# Substitutions in a minibinder against subtilisin-like protease SBT3.11

The target is subtilisin-like protease SBT3.11, from Mesangiospermae.

Target sequence: MSGQSTAVHIVYTERPHNEEPEAYHIRTLASVLGSQDAAREALVYSYKNAASGFSARLTSDQVAEIAKQPGVLQVVQSGNNKLHSGGGAARLH

Starting binder sequence: SALRRLRRLYERFRRFMGRYADREEKLREILRDLWAEYELIRSEAIASGRPDPDAVHEAFRRALLRVLDQARRYFPSEGAFEAAVRFVRSQ

Every structure here, like every gain, loss or tie, is computed rather than measured.

## 1. What does I30->Y do to the starting design?

I30, on the binder's second helix, rests against target N49. The mutant outperforms the starting design in silico and becomes the baseline, the design on which the next mutant is built.

Y30 lies against both N49 and A50 in a target loop, and the larger ring may cover that loop better. The binder also shifts, bringing its W35 against target Y47, while its D33 loses a hydrogen bond to the backbone of target K48.

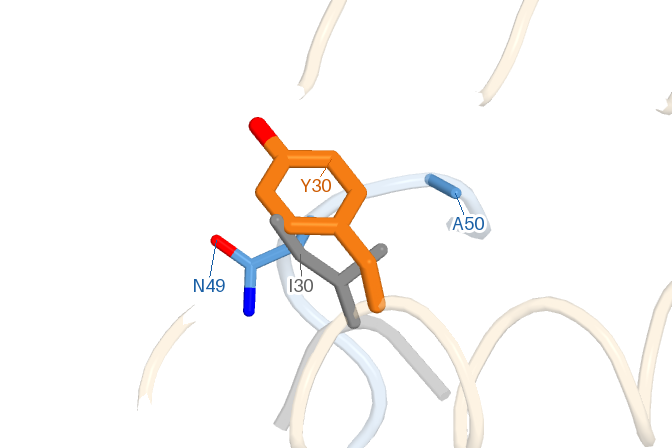
I30->Y, with the old side chain in gray, the new one in orange, and target N49 and A50 in blue. Each close-up shows one of several predicted models, with close polar atoms joined by dashes; the text goes by what most predictions agree on, which may be fewer bonds.

## 2. How does E29->H/R32->I/W35->I fare?

All three sit on helix 2. Binder E29 hydrogen-bonds to target N49, R32 leans on target Y45, and W35 contacts target I10, Y47 and S78. Computed binding goes down sharply, and the baseline stays.

The mutant cannot be placed reliably on the target. Altering a hydrogen-bonding residue while shortening two long side chains may remove too much support, but no single substitution can be blamed.

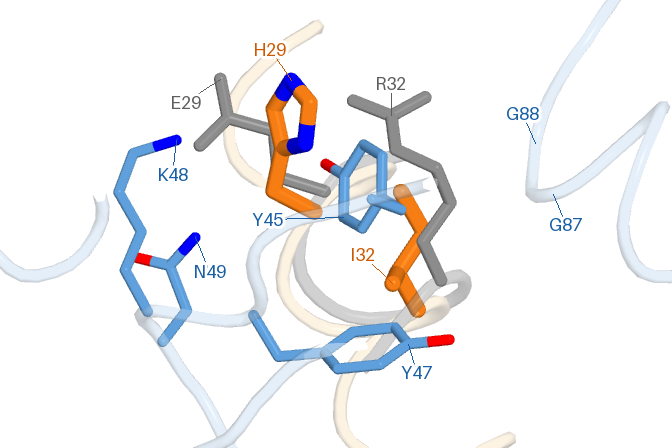
R32->I and E29->H, overlaid on the baseline pose, with target Y45, Y47, K48, N49, G87 and G88.

## 3. What comes of G18->R/W35->Y?

Binder G18, on helix 1, has no lasting contact with the target, whereas W35 meets target I10, Y47 and S78. This mutant is a better predicted binder, and both substitutions are carried forward.

Y35 sits against target I10 and L83 and hydrogen-bonds to S78. Binder D33 regains its bond to the target K48 backbone but loses some packing against A51. Binder A36 settles against target Y12, and E39 bonds to the target G79 backbone. Since R18 makes no stable contact, tyrosine's ring and hydroxyl are the likelier cause, though the pair is not tested separately.

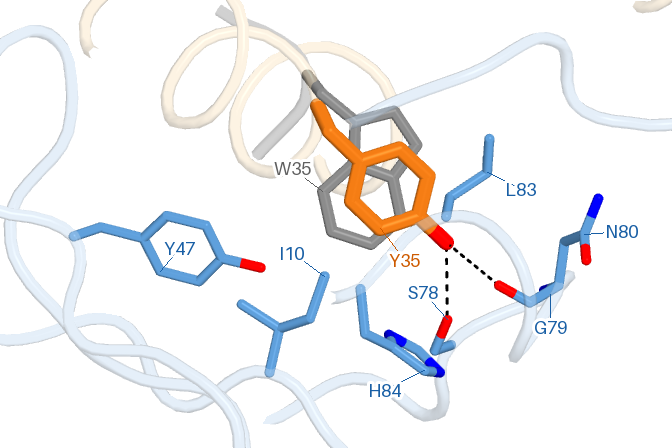
W35->Y among target I10, Y47, S78, G79, N80, L83 and H84.

## 4. What is the effect of Y30->L/R42->Q?

On helix 2, Y30 covers target N49 and A50, while R42 only grazes target G79. The result is a large predicted loss, so neither substitution is kept.

No dependable bound structure emerges. Leucine, like the original isoleucine, may cover the target loop less well than tyrosine, but the loss of arginine's charge could also matter.

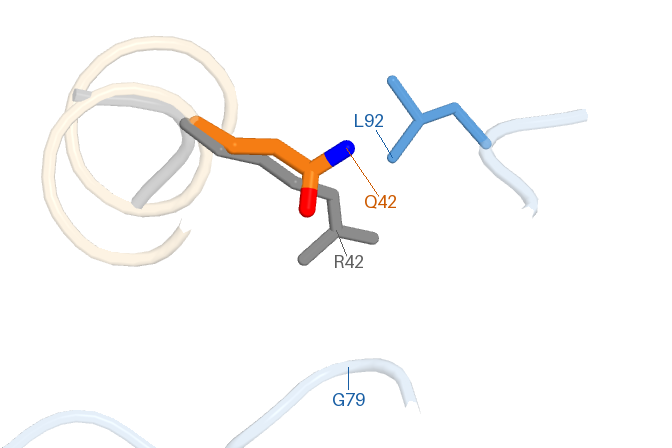
R42->Q, overlaid on the baseline pose, with target G79 and L92.

## 5. What happens with Y35->G?

Binder Y35 touches target I10 and L83 and hydrogen-bonds to S78. The glycine mutant underperforms in silico and is set aside.

G35 keeps no regular contact, and the binder moves. Its D33 gains packing against target A51 but loses the K48 backbone bond, and its A36 no longer presses on target Y12. A ring at position 35 probably helps seat the helix, and glycine also tends to destabilize helices.

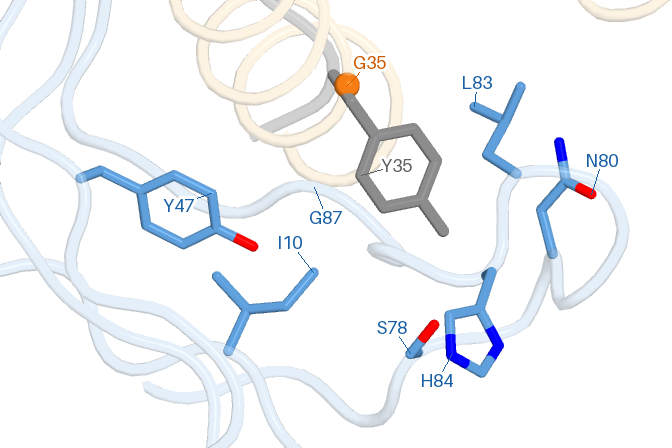
Y35->G with target I10, Y47, S78, N80, L83, H84 and G87.

## 6. How does D33->Q compare with the baseline?

D33, on helix 2, nestles against target Y47, N49 and A50 and hydrogen-bonds to the backbone of K48, N49, A50 and A51. By the model, the mutant is far less likely to bind, and D33 stays.

Its position on the target becomes uncertain. Aspartate's short, charged side chain seems suited to gathering the loop's backbone NH groups, an arrangement that the longer, neutral glutamine probably cannot reproduce.

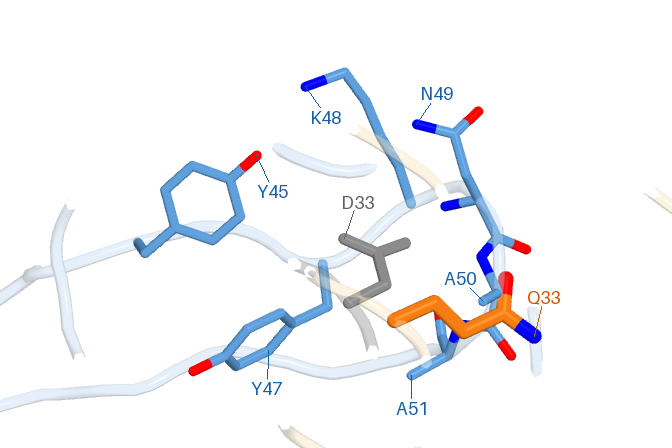
D33->Q, overlaid on the baseline pose, with target Y45, Y47, K48, N49, A50 and A51.

## 7. What does S1->D do?

S1 lies in a loop at the binder's N-terminus and has no persistent target contact. Computed binding is about the same, and the baseline stands. D1 does not engage the target either, which likely explains the tie.

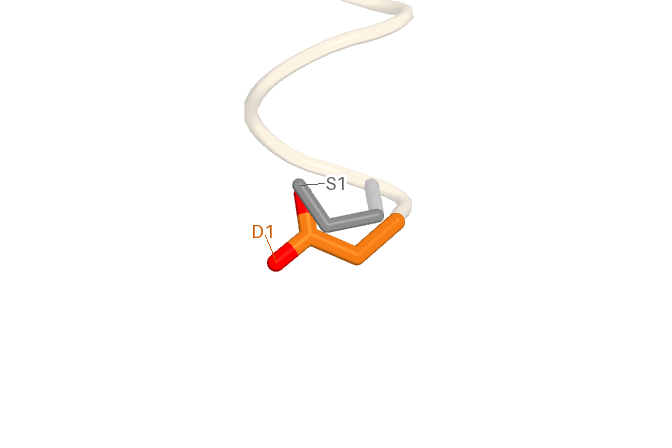
S1->D, with no target residue near enough to show.

## 8. How does R14->Q fare?

R14, on binder helix 1, has no regular partner on the target. The mutant roughly matches the baseline in silico and is not adopted. Q14 also finds no partner, so the positive charge here appears dispensable.

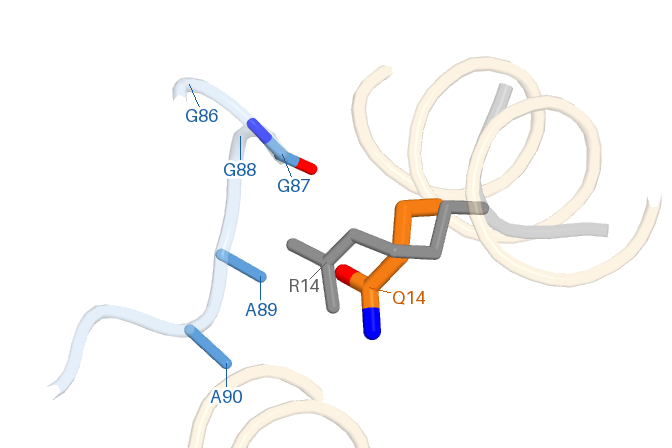
R14->Q with target G86, G87, G88, A89 and A90.

## 9. What comes of L40->F?

L40, on helix 2, lies against target Y12 and hydrogen-bonds to it through the binder backbone. The mutant is a much poorer predicted binder, so leucine remains.

F40 touches target Y12 and Q74, but the hydrogen bond disappears. So does the packing of binder A36 against target Y12 and of binder V67 against target A50. The ring may be too bulky to let the helix lie close to the target's strands.

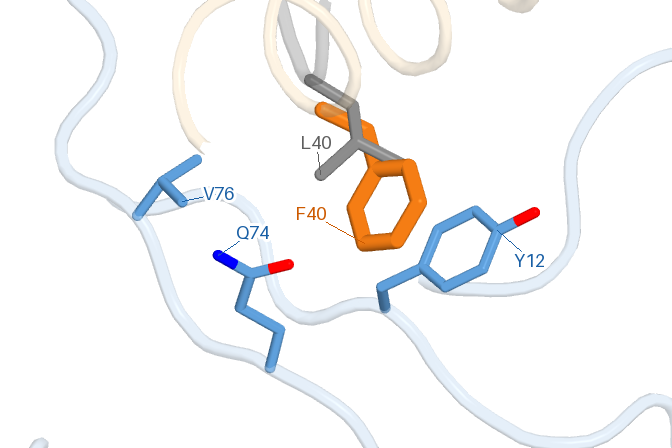
L40->F beside target Y12, Q74 and V76.

## 10. What is the effect of K26->Q?

K26, on helix 2, hydrogen-bonds to target N49. Computed binding goes down, and the substitution is dropped.

Q26 only brushes N49, and a new contact between binder Y35 and target H84 does not make up the difference. Lysine's longer reach probably allows a useful bond that glutamine misses.

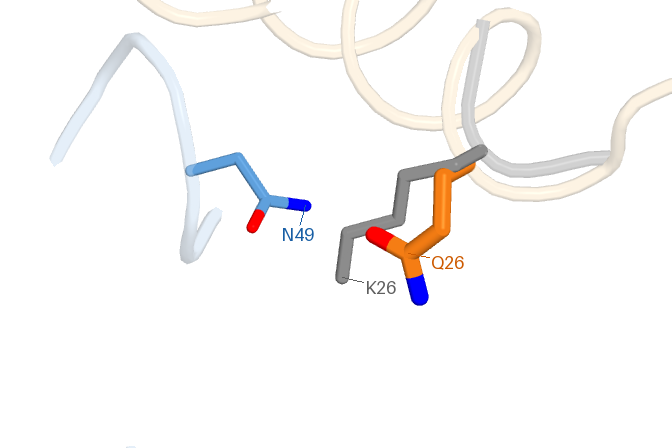
K26->Q beside target N49.

## 11. What happens with V67->W?

V67 reaches from binder helix 3 to target A50. The mutant brings a predicted loss, leaving the baseline unchanged.

Despite its size, W67 makes only glancing contact with A50. A compact hydrophobic side chain seems to fit against this small target residue better than a broad, rigid ring.

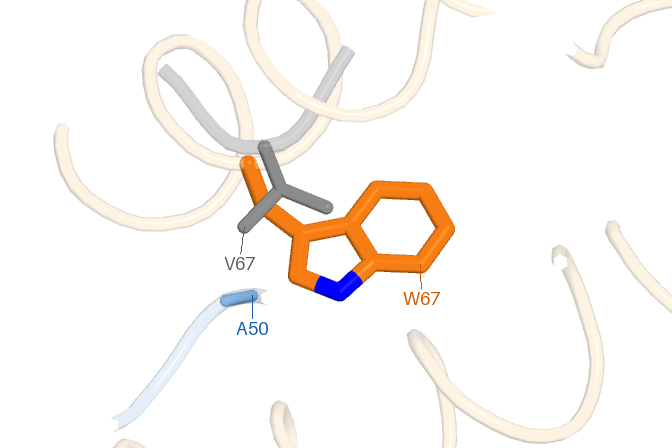
V67->W beside target A50.

## 12. How does E11->I compare with the baseline?

E11, on binder helix 1, makes no sustained contact with the target. By the model, the mutant is about as likely to bind, and E11 is retained.

I11 meets target L83, and binder Y35 picks up target H84. These contacts may be too peripheral to matter.

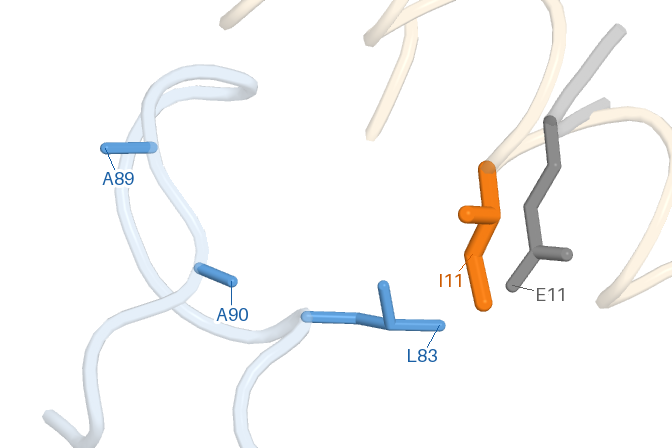
E11->I with target L83, A89 and A90.

## 13. What does R7->V do?

R7, also on helix 1, has no consistent hold on the target. Predicted binding stays roughly level, so the baseline carries on.

V7 forms no lasting contact either. Binder Y35 again touches target H84, with no evident benefit.

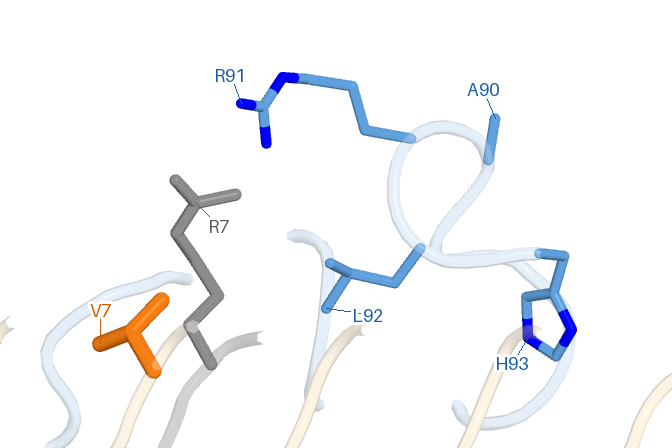
R7->V with target A90, R91, L92 and H93.

## 14. What comes of E11->L/K26->N/R32->Y?

Binder E11 lacks a stable partner, K26 hydrogen-bonds to target N49, and R32 rests on target Y45. The mutant performs about like the baseline in silico and is not carried forward.

L11 skims target L83, and N26 loses touch with target N49. Y32 keeps target Y45 and adds H84 and G87, while binder Y35 also reaches H84. Given the predicted loss with K26->Q, the added aromatic packing may offset the missing bond, although these effects are not isolated.

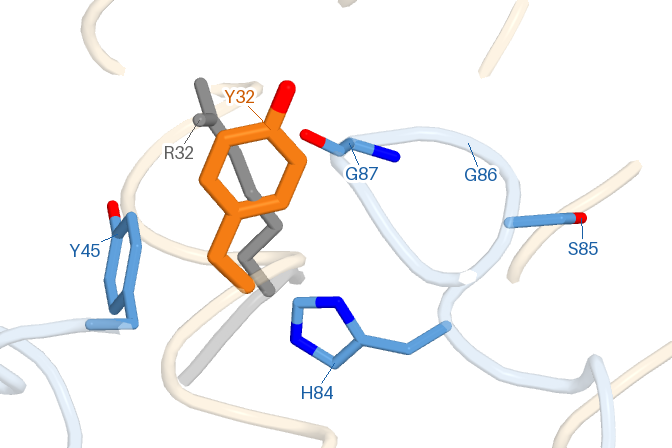
R32->Y with target Y45, H84, S85, G86 and G87.

## 15. How does R7->K/E37->I/Y38->I fare?

Binder R7 and Y38 have no enduring target contacts, while E37, next to Y38 on helix 2, lightly touches target A50 and A51. Computed binding goes up, making this mutant the new baseline.

I37 sits against target A50, K7 grazes target N80, and I38 stays unengaged. Binder A36 loses its packing against target Y12. A nonpolar side chain plausibly suits A50 better than a charged one, but the credit cannot be assigned among the three substitutions.

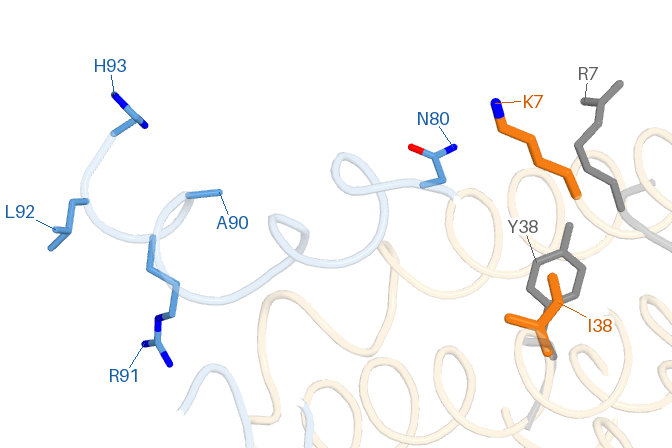
R7->K and Y38->I with target N80, A90, R91, L92 and H93.

## 16. What is the effect of I38->Y?

This substitution returns tyrosine to a helix 2 position where I38 has no regular target contact. It gives a predicted gain and is kept.

Y38 has no such contact either, so its contacts do not explain the result. The previous gain evidently comes from R7->K, E37->I or both, in spite of Y38->I.

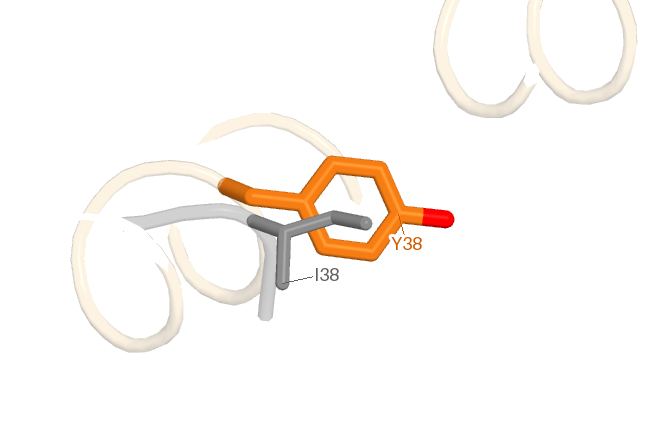
I38->Y, with no target residue near enough to show.

## 17. What happens with D33->Y?

Binder D33 still lies against target Y47, N49 and A50 and bonds to the backbone from K48 through A51. The mutant underperforms by a wide margin in silico, and aspartate is retained.

No trustworthy placement is found. Tyrosine is bulky and, like glutamine, lacks the compact carboxylate that this loop appears to require.

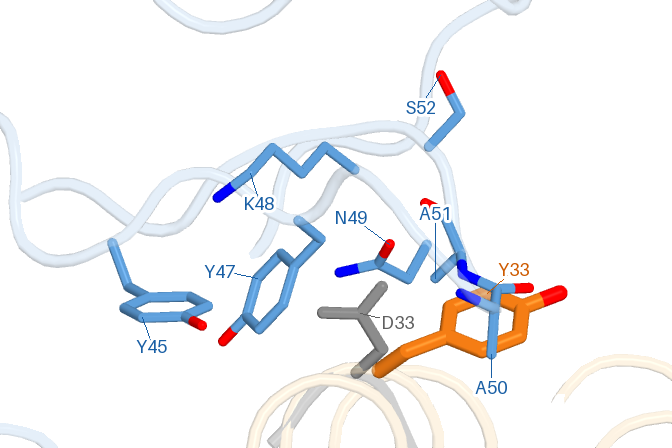
D33->Y, overlaid on the baseline pose, with target Y45, Y47, K48, N49, A50, A51 and S52.

## Which design ranks highest?

Mutant 16 does. It carries R7->K/G18->R/I30->Y/W35->Y/E37->I and is a far better predicted binder than the start, with a confidently modelled interface.

Its sequence: SALRRLKRLYERFRRFMRRYADREEKLREYLRDLYAIYELIRSEAIASGRPDPDAVHEAFRRALLRVLDQARRYFPSEGAFEAAVRFVRSQ

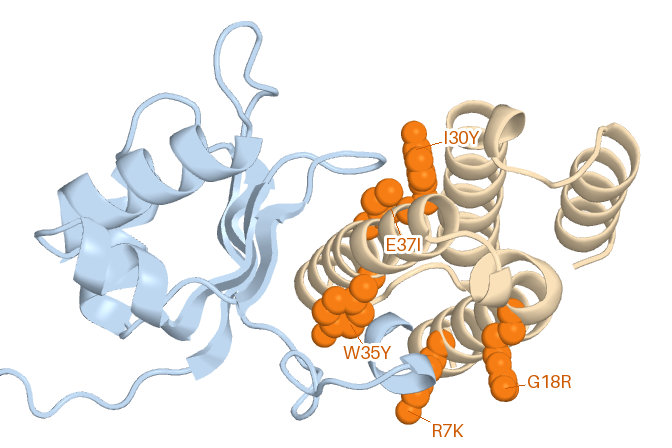
The whole final complex, with the target in pale blue, the binder in pale orange, and side chains that differ from the start as orange spheres.

## What does this target want from a binder?

The predictions favor a helix that grips the target's K48 to A51 loop, with aspartate at binder position 33 bonding to the loop's backbone. Around it, binder K26 and E29 offer hydrogen bonds to target N49, and Y30 lays a ring over target N49 and A50. The modestly sized, nonpolar I37 and V67 of the binder also meet target A50.

Along the same helix, the predictions favor an aromatic residue at position 35, where tyrosine contacts target I10, N80 and L83 and bonds to S78 and the N80 backbone. Binder A36 and L40 fit closely against target Y12, while R32, E39 and S43 rest on target Y45, I10 and V76, respectively.

They argue against replacing binder D33, stripping the ring from position 35, shortening K26 on its own, or putting bulky rings at positions 40 and 67. The single substitutions tried at binder positions 1, 7, 11 and 14 make little predicted difference, but position 38 favors tyrosine over isoleucine even without a lasting target contact.